The target was an anti-sigma factor antagonist from the Bacteroidota/Chlorobiota group.

Target sequence: MNEKLQILKERTEDVEIIFVGGILDAHTAPILENSIKETIENGIVRIIFNLKDLEYISSAGLGVFMAFIEEIRNKNGDFKFAEMKEKIYSIFELLGFHLIFDILKSNDEAINYFKNNYLKKNEW

Starting binder sequence: DLEERKEKFVERKLNALSRILGNYEEYEEEAKEIIEEEFDEHPDESDQEIALKVYVKVFKLVKERQ

Predicted starting complex, target first:
Amino acid sequence: MNEKLQILKERTEDVEIIFVGGILDAHTAPILENSIKETIENGIVRIIFNLKDLEYISSAGLGVFMAFIEEIRNKNGDFKFAEMKEKIYSIFELLGFHLIFDILKSNDEAINYFKNNYLKKNEW
Amino acid sequence: DLEERKEKFVERKLNALSRILGNYEEYEEEAKEIIEEEFDEHPDESDQEIALKVYVKVFKLVKERQ
């Protein structure tokens, strides 16, 4: 395979689900960066990263999420993660990301978290 | 108590970064400065709120030096 990273997007209402599969490292990170930029440019700031098929993530890959999270939260959005493998979760847990982000069992659970948390936290 | 909280926070974040960053020694001193500065500048934020700011800056630093 010429591409080590696969990206698919699905939109549901004001939430975009970005499926990230394969290898997320310094070489492939720009692919995900561009996908996130496109989502934000379309006015979507509620993003679910479905990591079910993610096999590997490097520090450069982790940095992609860090590059956009402040912009997203300043726009009253957030990142949520769904369906990650245990080996990927262990990396997130090492950094304490399980305390910073919602890491969930399914896309539906993540969508429900946006509905509930958005109404409670981001109502003005 | 605040000094102890800060020491534990710094230790935990440096330990985590040392296990994730391939060239950790290259960044260790600057990462420590970032961690200490963010802790000191945000006295009314939780450790997890401060940690996010730390990681945003540290991963930006790593990218810029690559």
């Amino acid at each position: 395979m010429n591409e080590k990273l696969q990206i698919l997007k699905e939109r549901t209402e004001d939430v975009e689900i970005i499926f990230v599969g394969g290898i997320l490292d310094a070489h492939t990170a720009p692919i995900l960066e561009n996908s996130i930029k496109e989502t934000i440019e379309n006015g979507i700031v509620r993003i679910i990263f479905n990591l079910k098929d993610l096999e590997y993530i490097s520090s450069a890959g982790l940095g992609v999420f860090m590059a956009f999270i402040e912009e997203i939260r300043n726009k009253n959005g957030d990142f949520k993660f769904a369906e990650m493998k245990e080996k990927i979760y262990s990396i997130f847990e090492l950094l304490g990301f399980h305390l910073i982000f919602d890491i969930l069992k399914s896309n539906d659970e993540a969508i429900n978290y946006f509905k509930n948390n958005y109404l409670k936290k981001n109502e003005w | 108590d605040l000094e102890e909280r800060k020491e534990k926070f710094v230790e935990r974040k440096l330990n985590a970064l040392s296990r994730i960053l391939g060239n950790y020694e290259e960044y260790e001193e600057e990462a420590k400065e970032i961690i200490e500065e963010e802790f000191d500048e945000h006295p009314d934020e939780s450790d997890q709120e401060i940690a996010l700011k730390v990681y945003v800056k540290v991963f930006k630093l790593v990218k810029e030096r690559q």

Nothing was measured experimentally; all structures and effects on binding were computational predictions.

The first variant carried the binder replacement K63R, and predicted affinity rose sharply. Lys63, in helix 3, had formed a salt bridge with target Glu33, and Arg63 formed the same one. Arginine offers longer reach and more hydrogen-bond donors, but the contacts alone did not explain the gain. This became the best design so far.

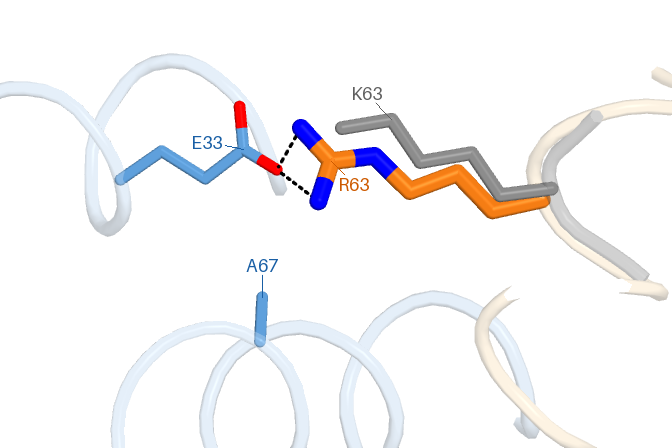
K63R, with the old side chain in gray, the new one in orange, and target Glu33 and Ala67 in blue. Each close-up shows one of several predicted models, with close polar atoms joined by dashes; the text goes by what most predictions agree on, which may be fewer bonds.

With K8R, L52Y, F59L and R63K added, the modelled interaction became much weaker. No reliable pose emerged. Binder Lys8 had made no steady contact, but Leu52 had packed against target Met66, Ile69 and Ile100, and binder Phe59 against target Ser59, Leu62, Gly63 and Met66. Reshaping both hydrophobic contacts while undoing the arginine gain may have been too much, though no single replacement could be blamed.

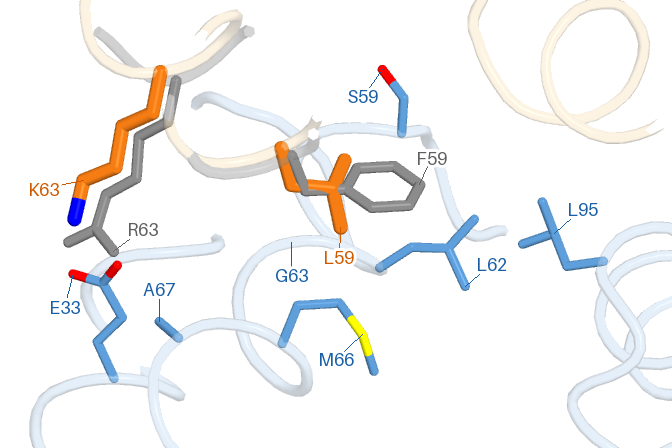
F59L and R63K laid onto the earlier design's pose, near target Glu33, Leu62, Gly63 and Met66.

The combination I20V, Q48K, L61K and R63F came out far behind in the prediction. In binder helix 1, Val20 kept target Leu94 and Leu95 but lost Ser59. Lys48 reached target Ile100 but gave up a hydrogen bond to the Leu99 backbone, and Lys61 stayed off the interface. Phe63 rested against target Glu33 without pairing its charge. Despite new contacts elsewhere, binder Leu52 and Tyr55 both lost target Met66, suggesting looser hydrophobic packing.

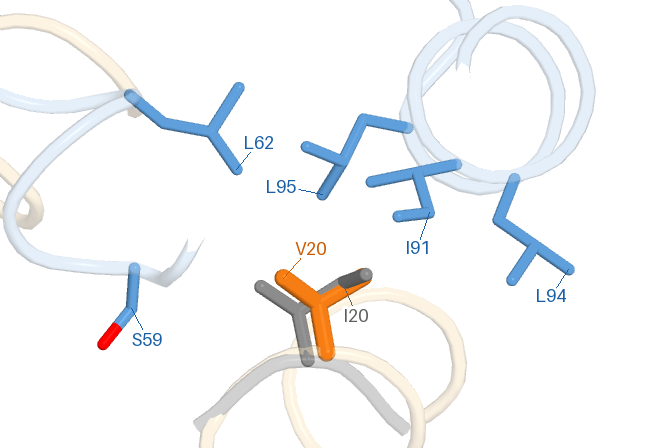
I20V beside target Ser59, Leu94 and Leu95.

F59Q alone lowered predicted affinity steeply, leaving no dependable pose. The binder's phenyl ring had covered a largely nonpolar patch around target Leu62, Gly63 and Met66. A glutamine amide buried there would probably shed water without finding good hydrogen-bond partners.

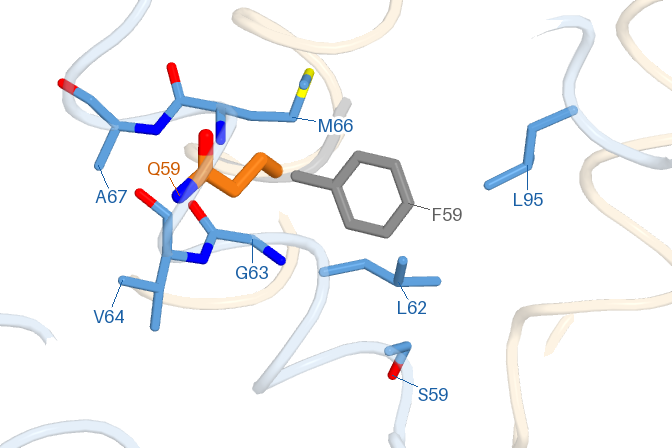
F59Q laid onto the earlier design's pose, facing target Ser59, Leu62, Gly63 and Met66.

Pairing Y55I with F59S also made the modelled interaction far weaker, and the binder could not be placed with confidence. Binder Tyr55 had packed against target Met66, Leu95 and Phe97 and hydrogen-bonded to the Leu95 backbone. Isoleucine cannot make that side-chain bond, and serine one helical turn away offers little nonpolar surface, so the pair probably hollowed out the interface.

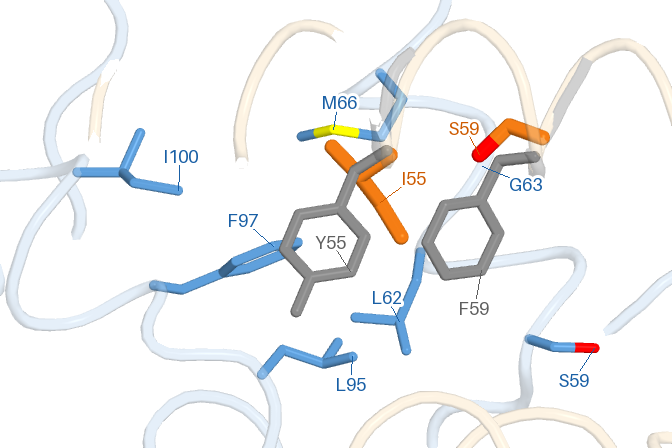
Y55I and F59S laid onto the earlier design's pose, with target Leu62, Met66, Leu95 and Phe97.

A variant bearing K13G, L52A, F59Y and R63E fell far behind in the prediction, again without a settled pose. Binder Lys13 had only grazed target Leu95, but glycine can destabilize a helix. Ala52 removed hydrophobic bulk, Tyr59 brought a hydroxyl to a nonpolar patch, and Glu63 put a negative charge where arginine had paired with target Glu33. Any of these could have contributed.

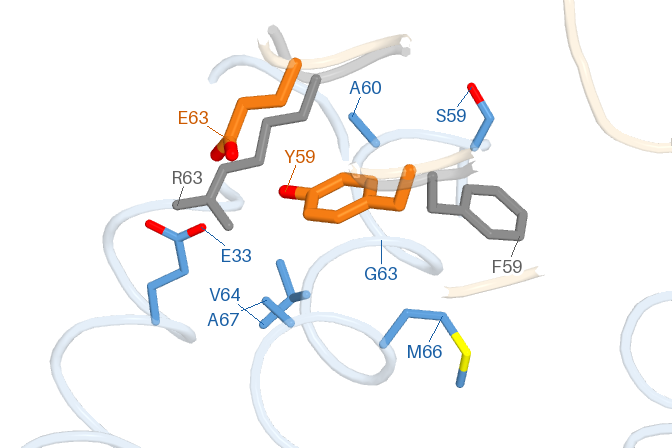
F59Y and R63E laid onto the earlier design's pose, near target Glu33, Gly63 and Met66.

After the single replacement V56M, predicted affinity dropped markedly. Binder Val56, in helix 3, had packed against target Glu70. Methionine kept that contact and reached Ile69, while binder Arg63 gained target Gly63. The added contacts did not explain the loss; a long, flexible side chain may have fitted less well than compact valine.

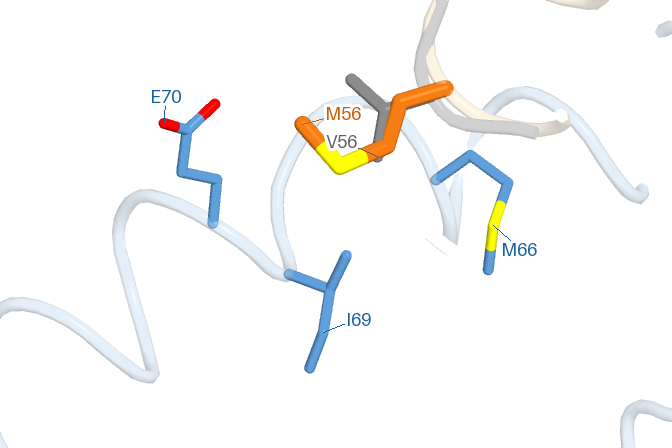
V56M against target Met66, Ile69 and Glu70.

R19F and G22E together strengthened the modelled interaction. Binder Phe19 packed against target Leu94, as arginine had. In the loop after helix 1, Gly22 had made no steady contact, whereas Glu22 hydrogen-bonded to both the backbone and the side chain of target Ser59. A carboxylate suits such amide and hydroxyl donors, making these bonds a plausible source of the gain, although neither replacement was tested alone. Both were carried forward.

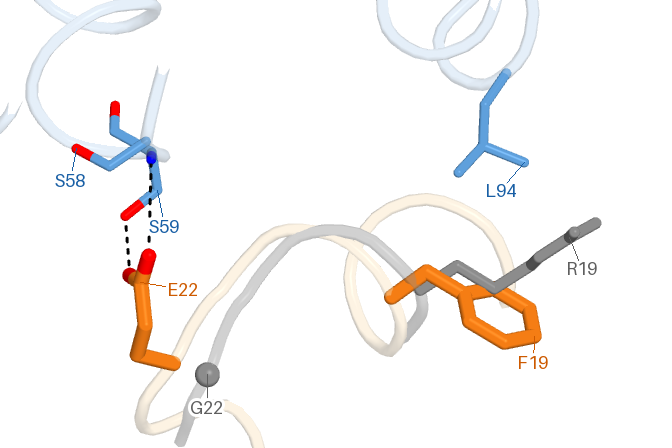
G22E and R19F with target Ser58, Ser59 and Leu94.

When E22G was combined with Y55F, predicted affinity fell a long way. Reverting to glycine erased the binder's new bonds to target Ser59. Phe55 still packed against target Leu95 and Phe97 but lost Met66 and, lacking a hydroxyl, the bond to the Leu95 backbone. Both polar anchors vanished together, so their shares of the loss remained unknown.

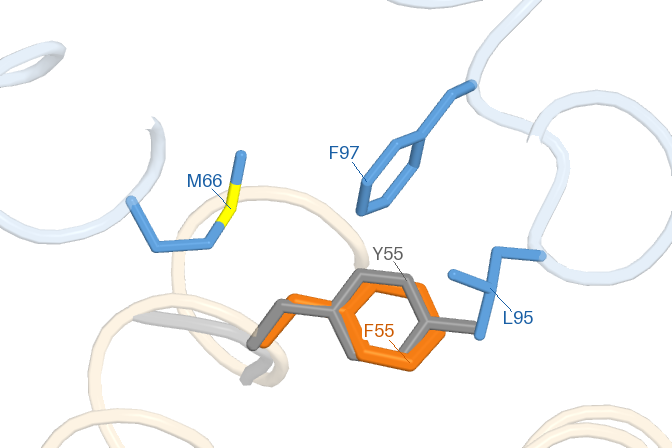
Y55F beside target Met66, Leu95 and Phe97.

E49D with V56F gave a much weaker modelled interaction. The shorter binder Asp49 lost a marginal contact with target Trp124, and Phe56 lay against target Met66 and Ala67 instead of Glu70. Binder Gln48 gained target Ile100, but Phe59 lost target Met66 and Glu22 lost its hydrogen bonds. The bulky ring may have shifted the binder, consistent with the earlier result for methionine at this position.

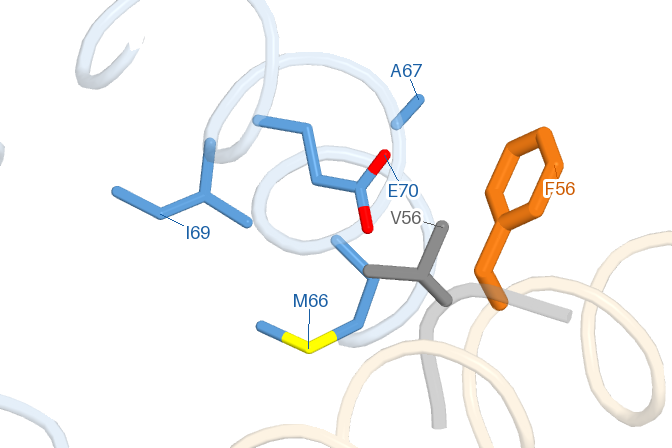
V56F among target Met66, Ala67, Ile69 and Glu70.

The replacements I20V and L21I came out ahead in the prediction. Binder Val20 kept target Leu95 while losing Ser59 and Leu94, and Ile21, like the leucine before it, only brushed target Ser59. Binder Tyr55 gained target Ile100, and Phe19 drew away from target Leu94. A subtle reseating was possible, but the contacts offered no clear explanation. This variant became the best design so far.

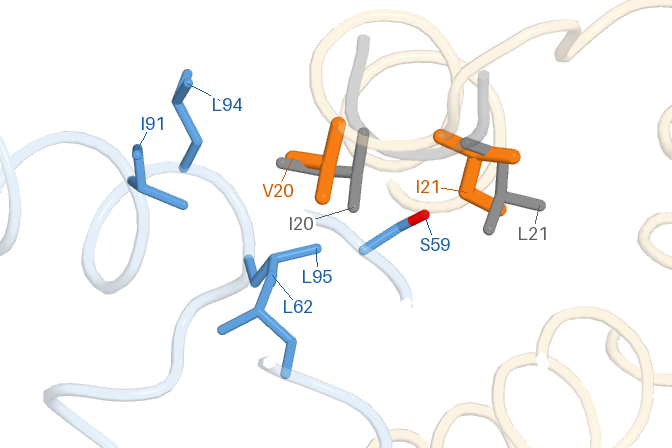
I20V and L21I near target Ser59, Leu94 and Leu95.

Introducing L52I and Y55E cut predicted affinity severely. Binder Ile52 retained target Ile100 but lost Met66. Glu55 kept only target Phe97, giving up Met66, Ile100 and both the packing and the hydrogen bond at Leu95. A new contact between binder Ala16 and target Leu94 did not compensate. A charge probably suited this hydrophobic site poorly.

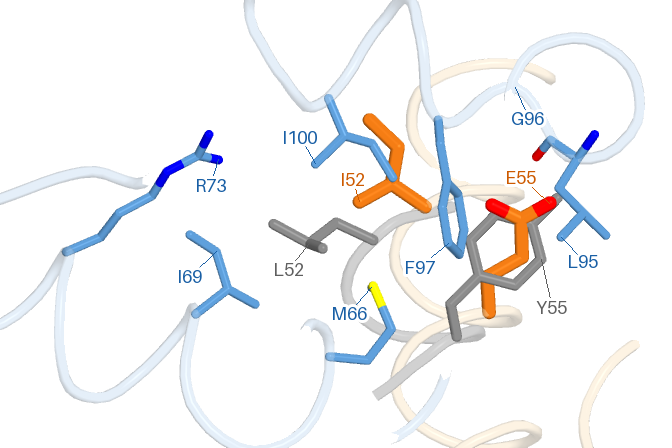
Y55E and L52I with target Met66, Leu95, Phe97 and Ile100.

The modelled interaction weakened greatly with F59Y and R63E. Binder Tyr59 kept most of phenylalanine's contacts but lost target Leu95. Glu63 made no steady contact, possibly because target Glu33 repelled it. Binder Phe19 regained target Leu94, but Glu22 lost its bonds to target Ser59 and Tyr55 lost target Met66, so the disturbance spread beyond the replaced residues.

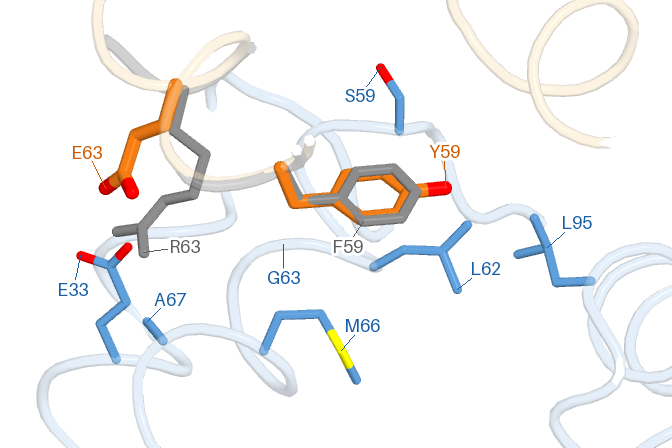
F59Y and R63E facing target Glu33, Leu62, Gly63, Met66 and Leu95.

V20S plus I21N finished well behind in the prediction, a large loss. Binder Ser20 still touched target Leu95, though with less nonpolar surface to offer. Asn21 formed a hydrogen bond to target Ser59, but binder Glu22 lost its own bonds to that residue, and Leu52 lost target Met66. The new bond apparently substituted for existing ones instead of adding to them.

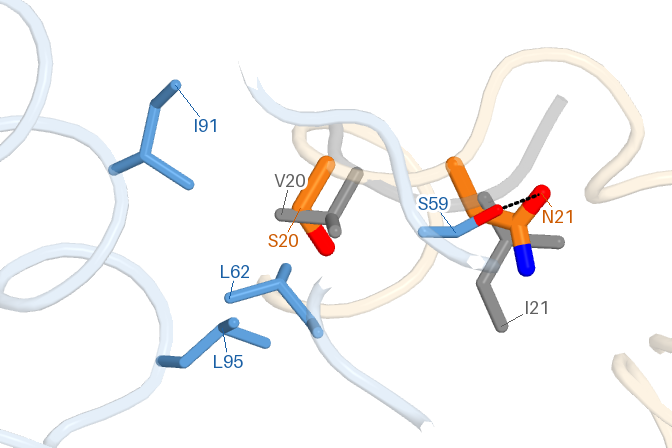
V20S and I21N beside target Ser59 and Leu95.

Predicted affinity plunged with V20S, Q48L, Y55S and V56H, and no trustworthy pose remained. The original binder residues had packed against target Leu95 (Val20), Leu99 (Gln48), the patch around Phe97 (Tyr55) and Glu70 (Val56). The serines probably removed needed hydrophobic surface, and histidine may have crowded the space valine had filled, but these effects could not be separated.

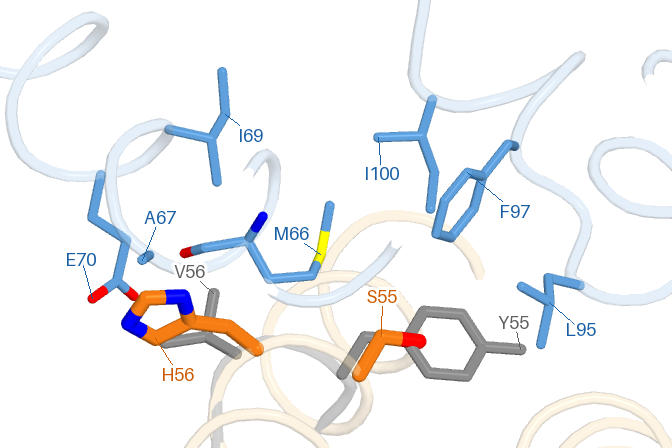
Y55S and V56H laid onto the earlier design's pose, near target Met66, Glu70, Leu95 and Phe97.

On its own, Y55H made the modelled interaction weaker. Binder His55 preserved packing against target Met66, Leu95 and Phe97 but lost Ile100 and the bond to the Leu95 backbone. Binder Lys13 bonded to that backbone instead, while Leu52 lost target Met66. The smaller, more polar ring seemed only a partial substitute for tyrosine's reach and hydroxyl.

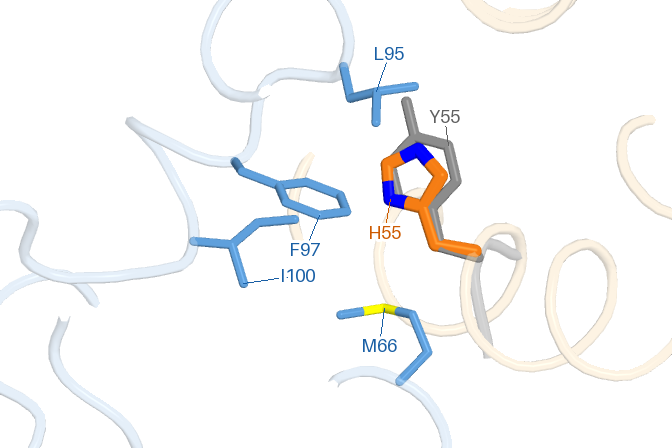
Y55H against target Met66, Leu95, Phe97 and Ile100.

With F19Q, Q48K, F59L and R63L, predicted affinity rose. Binder Gln19 packed against target Leu94, which phenylalanine had only skimmed, and Lys48 extended from target Leu99 to Ile100 and Trp124. Binder Leu59 kept only target Met66, while Leu63 exchanged the Glu33 salt bridge for packing across target Ala60, Gly63 and Val64. Binder Val20 regained target Ser59 and Leu94, and Lys60 reached target Met66, although Tyr55 lost target Met66 and Ile100.

Q48K and F59L had each appeared in much poorer variants, so their effects may have depended on the accompanying replacements. The two leucines perhaps shared the target's nonpolar surface well, but none of the changes was isolated. All four were carried forward.

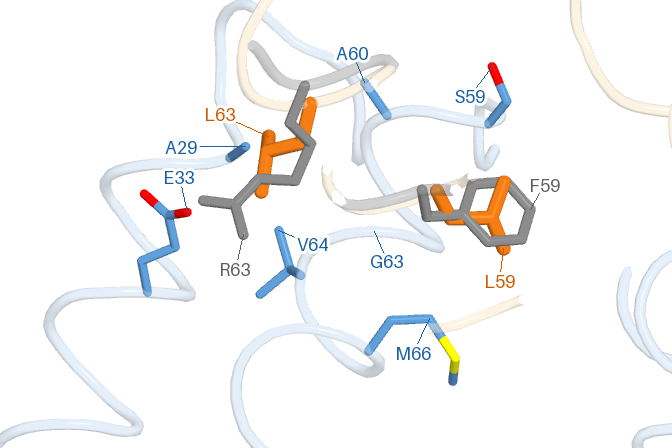
F59L and R63L with target Glu33, Ala60, Gly63, Val64 and Met66.

Adding L59M and Q66E left the variant far behind in the prediction. Binder Met59 moved off target Met66 and onto target Ser59, Leu62, Leu95 and Phe97, while the terminal Glu66 still only grazed the target. Binder Glu22 gained a hydrogen bond to target Tyr56, Leu52 reached target Gly96, and Leu63 touched target Glu33. However, binder Val20 and Ile21 lost target Ser59, and Val56 lost target Glu70. This rearrangement did not clearly account for so large a fall.

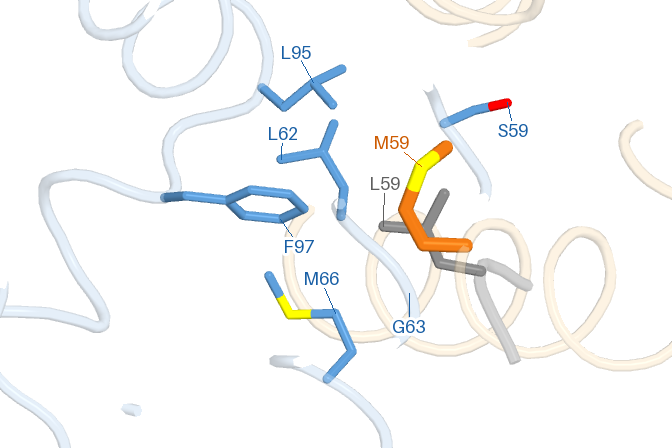
L59M among target Ser59, Leu62, Met66, Leu95 and Phe97.

The best design overall differed from the start by R19Q, I20V, L21I, G22E, Q48K, F59L and K63L. Its predicted affinity was far higher, and its interface was modelled with confidence.

Final binder sequence: DLEERKEKFVERKLNALSQVIENYEEYEEEAKEIIEEEFDEHPDESDKEIALKVYVKVLKLVLERQ

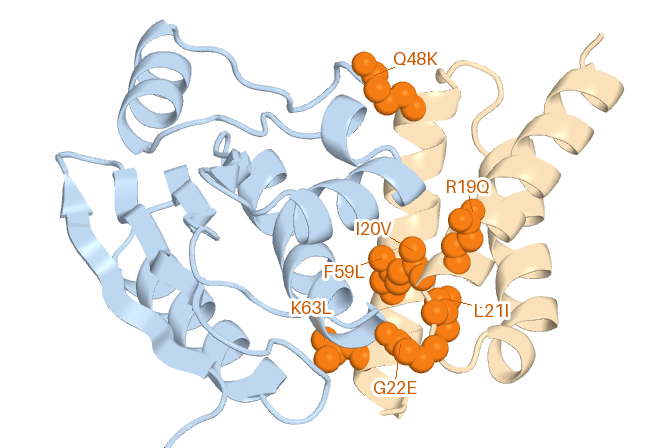
The final complex, with the target in pale blue, the binder in pale orange and side chains differing from the start as orange spheres.

The predictions favored a binder whose helix 3 covered the target's hydrophobic surface around Met66, Leu95, Phe97 and Ile100. Binder position 55 did best as tyrosine, which combined packing with a hydrogen bond to the target Leu95 backbone. Leucine was preferred at binder position 52, although alternatives were tried only in combination, and compact valine at 56. Binder position 59 favored phenylalanine or, alongside Leu63, leucine. At binder position 63, arginine paired with target Glu33 outperformed lysine, but the best design used leucine against target Ala60, Gly63 and Val64.

Around this core, the predictions favored binder Val20 against target Leu94 and Leu95, binder Glu22 hydrogen-bonded to target Ser59, and, in the final combination, binder Lys48 along target Leu99, Ile100 and Trp124. They disfavored variants with polar residues at binder positions 20 or 59, any tested substitute for Tyr55, larger side chains at 56, glutamate at 63, or changes that broke the Glu22 hydrogen bonds. Additional contacts alone did not ensure a stronger modelled interaction.